Designing a nanobody against an Anaerolineae response regulator

The target is a response regulator transcription factor from Anaerolineae, possibly a single domain of it. Its site is largely helical, with contributions from strands and loops, and mixes hydrophobic and charged side chains.

Target sequence: MQLQIAFETKQQSPLSSREWDILLLLAEDYSNAQIARHLVISQHTVKVHLRHIFEKLEAQSRLGVVLLALRRGWLTLV

Starting nanobody: DVQLQESGGGLVQAGGSLRLSCAASGSISNLVMVGWWRQAPGKEREFVARIIGGRNEFLADSVKGRFTISIDSAENTLALQMNRLKPEDTAVYYCFAIRGRDYWGQGTQVTVSS

A model of the two together, with the target as the first chain:
């Protein structure tokens, strides 16, 4: 079963525009390589952004980031 | 599944304009990413432009200032306005979307003659 997400505006988020783009692809269960390919950046850059997202959201995992985003209303299940 | 259908390709002289459209089978506003890639003969597919989350536009350096990407919510289409076309823009243009997986259109040919 794959999570289907409708997204909201990011006005209540501490994330930068680039970090938000990565969060949206992360929530689609994309690997770092897939995220890098779709954003046309290096995998190293993706990892750096993910570390910053984890720090900003005080999250411990990719699942934690997605669950926090859902709880905060940045994403909604459809 | 998301079905994507491109239109608007054709032959145009250098300096001219074309507008590509991509129709989506579901609500395009709910797609995580929509965009355009292109493939010239003998080359790998290259990024042209995208919109993430319905808002965050980004265009490749080679097309900035000449191309504009937009979503028409009323028509449920993704558009690529291509101005001041160059022969180097000649390619098959593919509509692309993400929702749980990658979806691609069949492509539309754009040919820019000198």
């Amino acid at each position: 079963m794959q999570l289907q997400i409708a997204f909201e505006t990011k006005q209540q988020s501490p994330l930068s525009s680039r970090e938000w783009d990565i969060l949206l692809l992360l929530a689609e269960d994309y690997s770092n390589a897939q995220i890098a390919r779709h954003l046309v950046i290096s995998q190293h850059t993706v990892k750096v952004h993910l570390r910053h997202i984890f720090e900003k959201l005080e999250a411990q995992s990719r699942l934690g980031v997605v669950l926090l985003a859902l709880r905060r209303g940045w994403l909604t299940l459809v | 599944d998301v079905q994507l259908q491109e239109s608007g390709g054709g032959l145009v002289q250098a300096g001219g304009s074309l507008r590509l459209s991509c129709a989506a089978s579901g609500s395009i506003s709910n797609l995580v990413m929509v965009g355009w890639w292109r493939q010239a003969p003998g080359k790998e597919r290259e990024f042209v432009a995208r919109i993430i989350g319905g808002r965050n536009e980004f265009l490749a350096d080679s097309v900035k200032g000449r191309f504009t990407i937009s979503i028409d919510s009323a028509e449920n289409t993704l558009a690529l306005q291509m101005n001041r076309l160059k022969p180097e823009d000649t390619a098959v243009y593919y509509c692309f979307a993400i929702r749980g997986r990658d979806y691609w259109g069949q492509g539309t040919q754009v040919t820019v003659s000198s």

Residues are numbered sequentially along each chain, without an antibody numbering scheme. All structures and effects on binding described here are computed, not measured.

At the start, the binder's CDR1 rests against target F7, L24, L25, E28 and H38. CDR2 meets target T9, D21, L24 and L39, CDR3 meets target E28, Y30, R37 and H38, and the framework touches target V40. Every substitution is in the binder, and each mutant is compared with its parent, the best design so far.

Binder N56 in CDR2 hydrogen-bonds to target D21, while I98 in CDR3 lies against target Y30 and H38. What happens when N56Y and I98L are made together?

Prediction: The mutant is disfavored by the calculation, and the parent stays. No reliable binding arrangement emerges, so contacts cannot show which substitution is responsible.

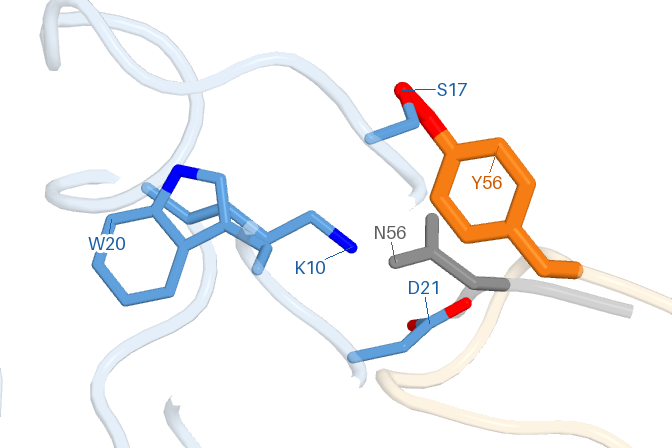
N56Y with target K10, S17, W20 and D21; in close-ups the old side chain is gray, the new one orange and the target's residues blue. In every panel, a dashed line is a polar contact in that particular model; only those that persist from model to model count as bonds in the text.

Binder N30 in CDR1 has no consistent contact with the target. Does N30H make a difference?

Prediction: The modelled interface is essentially unchanged, and the parent is kept. Histidine finds no lasting partner either, probably because the position lies outside the contact surface.

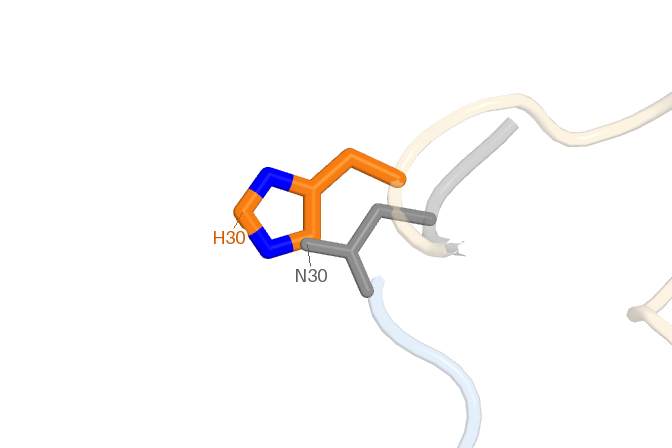
N30H, with no target residue close enough to draw.

Binder L31, also in CDR1, only grazes target F7. How does L31K fare?

Prediction: The calculation has no real preference, so leucine stays. Lysine makes no stable contact, suggesting that the light touch on target F7 contributes little.

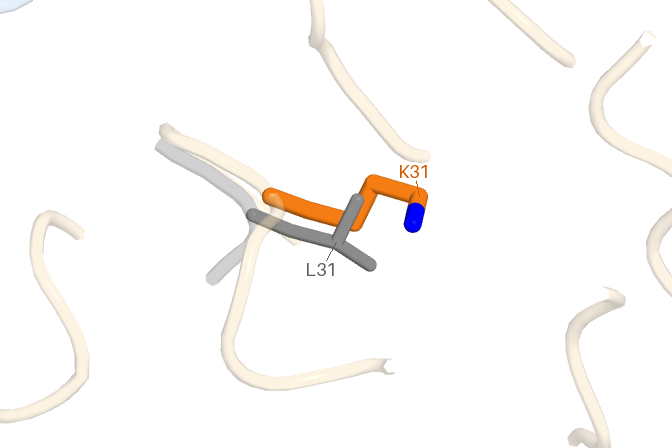
L31K, with no target residue near enough to be shown.

Binder R50 in CDR2 rests against target L39. What does R50Q do?

Prediction: The modelled interface improves, and this mutant becomes the parent. Glutamine hydrogen-bonds to the backbone of target H38. Binder I52 gains contact with target L25, and binder N56 adds a hydrogen bond to target S17 and settles against target D21. A shorter, neutral side chain may let CDR2 sit more snugly near the positive target R18.

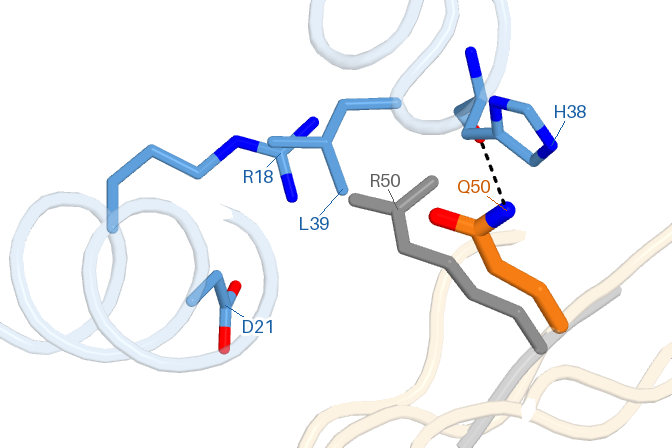
R50Q with target R18, D21, H38 and L39.

Binder N56 now hydrogen-bonds to target S17 and D21. What follows from N56M?

Prediction: This is a far poorer predicted binder, and it is set aside. The mutant cannot be placed on the target with confidence. Methionine is longer and lacks the amide that makes those bonds, so it plausibly suits this polar patch badly.

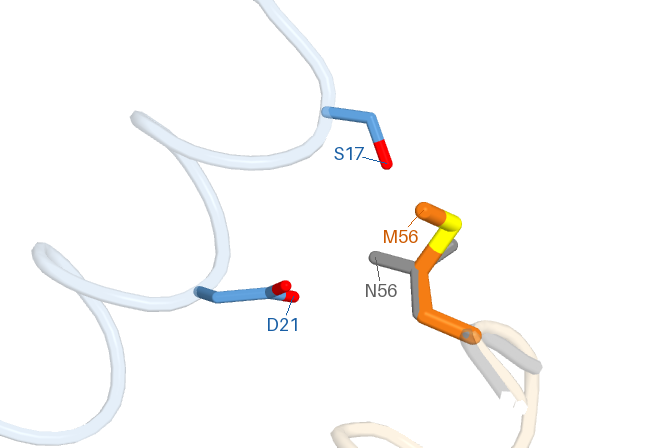
N56M laid onto the parent's pose, with target S17 and D21.

In CDR2, binder G54 has no steady partner, and binder R55 sits near the like charge of target K10. What is the effect of G54R with R55E?

Prediction: The pair is favored by the calculation, and both are carried forward. R54 lies against target F7 and hydrogen-bonds to its backbone, while E55 just brushes target T9. The gain could come from the new contacts, from relief of repulsion with target K10, or from both.

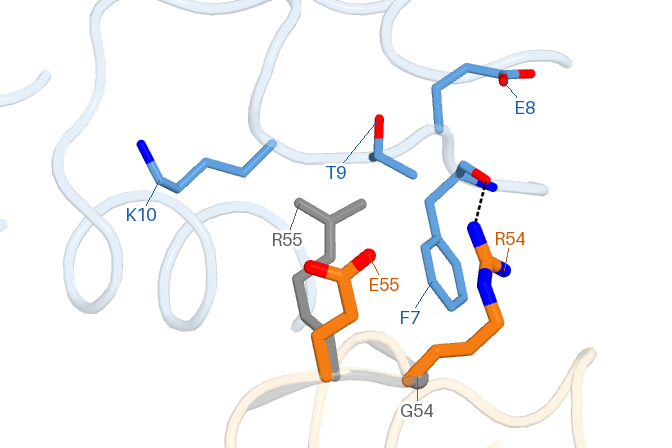
G54R and R55E with target F7, E8, T9 and K10.

Binder G53 in CDR2 lightly touches target F7 and L24, and binder I98 now contacts target L25, E28, Y30 and H38. How do G53Y and I98L fare together?

Prediction: The modelled interface deteriorates sharply, and neither is kept. The mutant's position on the target is uncertain. Tyrosine may be too bulky for the space around glycine, but leucine's different branching could also contribute.

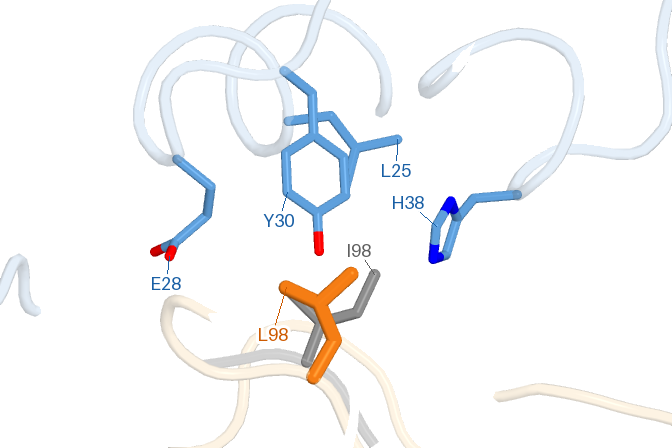
I98L with target L25, E28, Y30 and H38.

Binder I52 in CDR2 sits against target D21 and L25, while binder N56 keeps its hydrogen bonds to target S17 and D21. What comes of I52V plus N56P?

Prediction: The calculation strongly disfavors the pair, leaving the parent in place. There is no dependable arrangement to inspect. Valine trims a hydrophobic side chain, whereas proline removes an amide and constrains the backbone, and either might be costly.

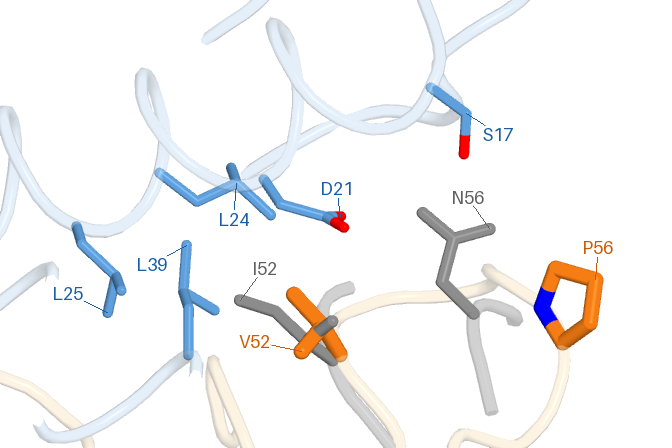
I52V and N56P laid onto the parent's pose, with target S17, D21, L24, L25 and L39.

Binder N56 offers a neutral amide to target S17 and D21. What happens with N56D, which keeps the shape and adds a negative charge?

Prediction: The mutant is a better predicted binder and becomes the parent. D56 forms a salt bridge with target K10, which appears to outweigh resting against the like charge of target D21. Binder I52 trades target L25 for L39, and binder D102 gains packing against target H38. A short polar side chain seems to suit position 56, with acid preferred to amide in this parent.

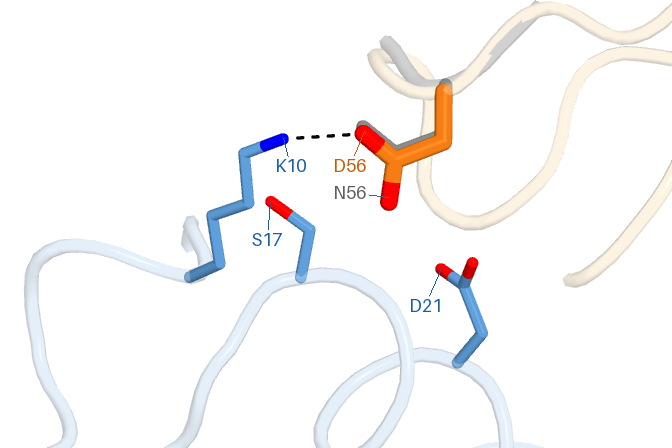
N56D with target K10, S17 and D21.

Binder R54 lies along target F7 and hydrogen-bonds to its backbone. How does R54L compare?

Prediction: The modelled interface deteriorates, so arginine stays. Leucine holds no steady contact, although binder E55 gains a salt bridge with target K10. Arginine's reach and ability to donate hydrogen bonds therefore seem useful in their own right.

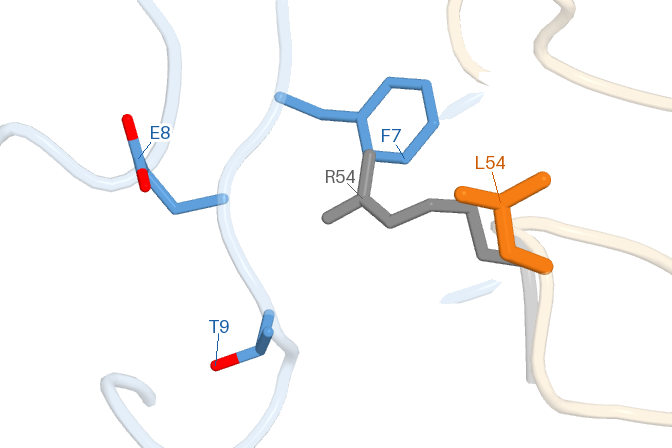
R54L with target F7, E8 and T9.

Binder G53 makes only glancing contact with target F7 and L24. What does G53S do?

Prediction: It gives a much poorer predicted binder, and glycine is retained. Serine meets target F7, and binder D56 gains a hydrogen bond to target S17. However, binder V32, D56 and F96 lose their packing against target L24, D21 and H38, respectively. The loop may need glycine's small size or backbone freedom, which would also fit the mutant containing G53Y.

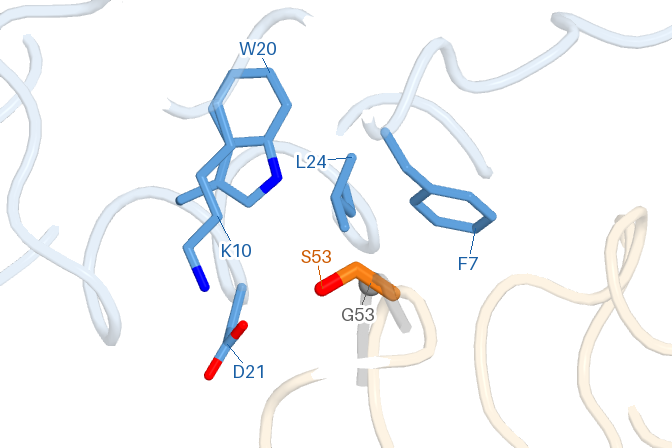
G53S with target F7, K10, W20, D21 and L24.

Binder Q50 hydrogen-bonds to the backbone of target H38. Now that its CDR2 neighbours have changed, what is the effect of the reversal Q50R?

Prediction: The reversal is strongly disfavored, and glutamine stays. Arginine brings its positive charge close to target R18. Binder D56 loses its salt bridge with target K10, and binder F58 and D102 lose packing against target R18 and H38, respectively. A backbone hydrogen bond from binder R101 to target Y30 and a salt bridge from binder D102 to target R37 appear, but do not compensate. Repulsion is a likely cause, consistent with the earlier R50Q result.

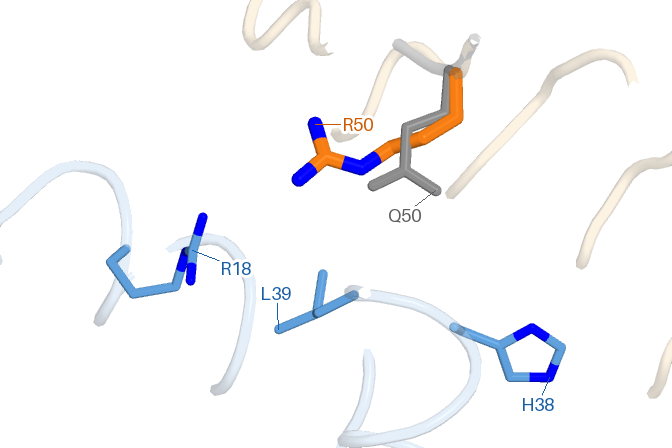
Q50R with target R18, H38 and L39.

Binder I52 touches both acidic D21 and hydrophobic L39 on the target. How does I52K fare?

Prediction: The modelled interface deteriorates greatly, and the parent stands. No trustworthy placement is found. Although lysine could in principle pair with target D21, the position probably needs compact hydrophobic bulk more than a flexible, charged chain.

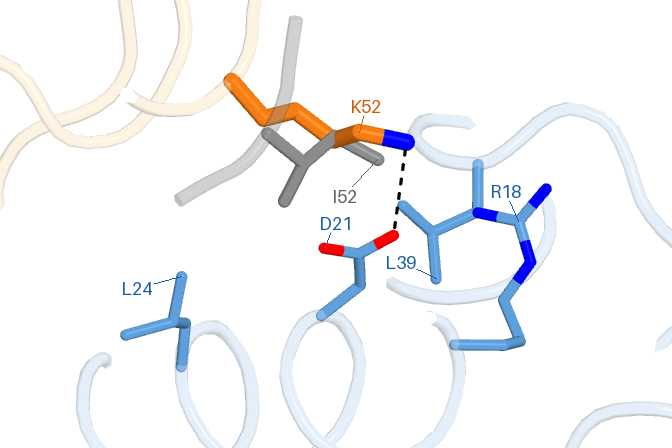
I52K with target R18, D21, L24 and L39.

Binder I98 rests against target Y30 and H38. What follows from I98V, which removes one carbon?

Prediction: The calculation favors valine, and this mutant becomes the parent. V98 keeps the contact with target Y30, though not H38, and binder R101 regains its backbone hydrogen bond to target Y30. A smaller side chain with the same beta branching may let CDR3 settle more comfortably. Leucine appears here only in disfavored double mutants, so its own effect is unresolved.

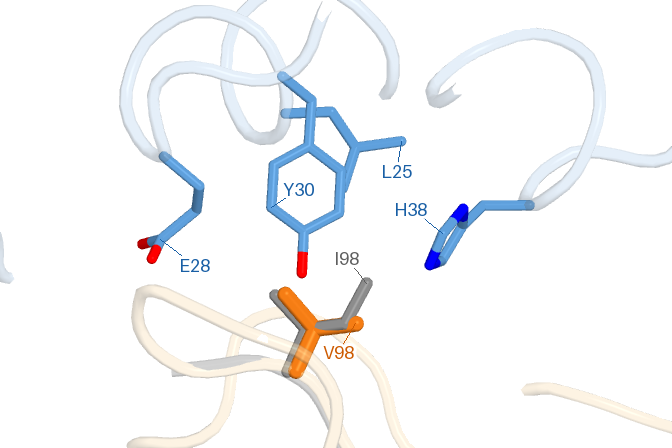
I98V with target L25, E28, Y30 and H38.

Binder D102 in CDR3 hydrogen-bonds to target Y30 through both backbone and side chain, and also bonds to and leans against target H38. What does D102N do?

Prediction: The result is a far poorer predicted binder, so aspartate stays. Asparagine keeps a hydrogen bond to target Y30 but loses target H38, and the nanobody shifts. Binder W37 and I52 part from target V40 and L39, respectively, and binder R54 loses its bond to the backbone of target F7. The carboxylate seems to help orient the whole binder in a way the amide cannot.

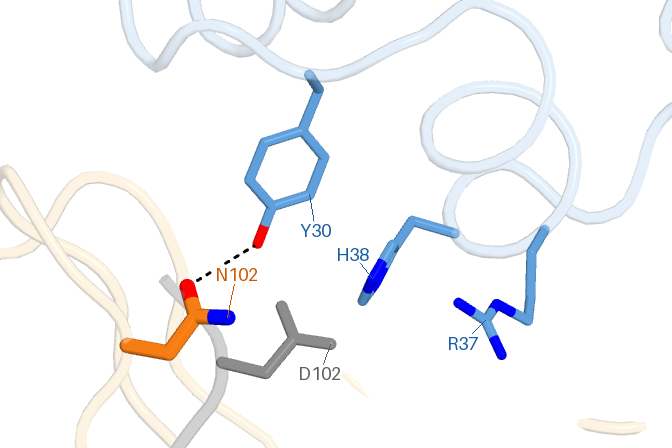
D102N with target Y30, R37 and H38.

Binder R99 in CDR3 lies against target Q4 and hydrogen-bonds to it. How does R99L compare?

Prediction: The two are about equal as predicted binders, and the parent is kept. Leucine still touches target Q4 without the hydrogen bond, and binder R101 loses its backbone bond to target Y30. The contacts do not explain why these losses cost so little.

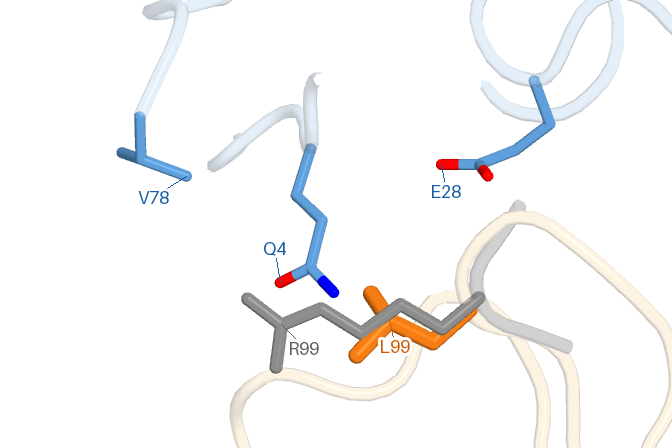
R99L with target Q4, E28 and V78.

The best design carries R50Q, G54R, R55E, N56D and I98V. It is a far better predicted binder than the starting nanobody, and its interface is modelled with confidence.

Final sequence: DVQLQESGGGLVQAGGSLRLSCAASGSISNLVMVGWWRQAPGKEREFVAQIIGREDEFLADSVKGRFTISIDSAENTLALQMNRLKPEDTAVYYCFAVRGRDYWGQGTQVTVSS

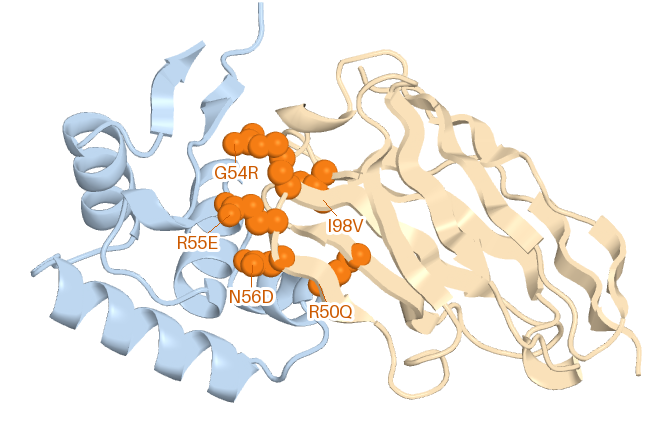
The whole final complex, with the target pale blue, the binder pale orange and side chains that differ from the start as orange spheres.

In CDR2, the predictions favor a neutral glutamine at binder position 50 to bond with the backbone of target H38, a hydrophobic isoleucine at 52 against target D21 and L39, and glycine at 53. They favor arginine at 54 to reach target F7 and a short acid at 56 to pair with target K10. Binder E55 also meets target T9 and K10, although its separate contribution is untested.

In CDR3, they favor a compact valine at 98 against target Y30 and aspartate at 102 to bond with target Y30 and H38, while the backbones of binder G100 and R101 bond to target E28 and Y30. Hydrophobic binder residues that are never varied surround these contacts: V32 on target F7, L24 and E28; M33 on target L25 and H38; framework W37 and F47 on target V40; F58 on target R18; and F96 on target H38.

The substitutions tried at binder positions 30, 31 and 99 make little predicted difference. The calculations argue against positive charge at 50 or 52, adding a side chain at 53, leucine at 54, a long hydrophobic residue at 56, and replacing the acid at 102 with an amide.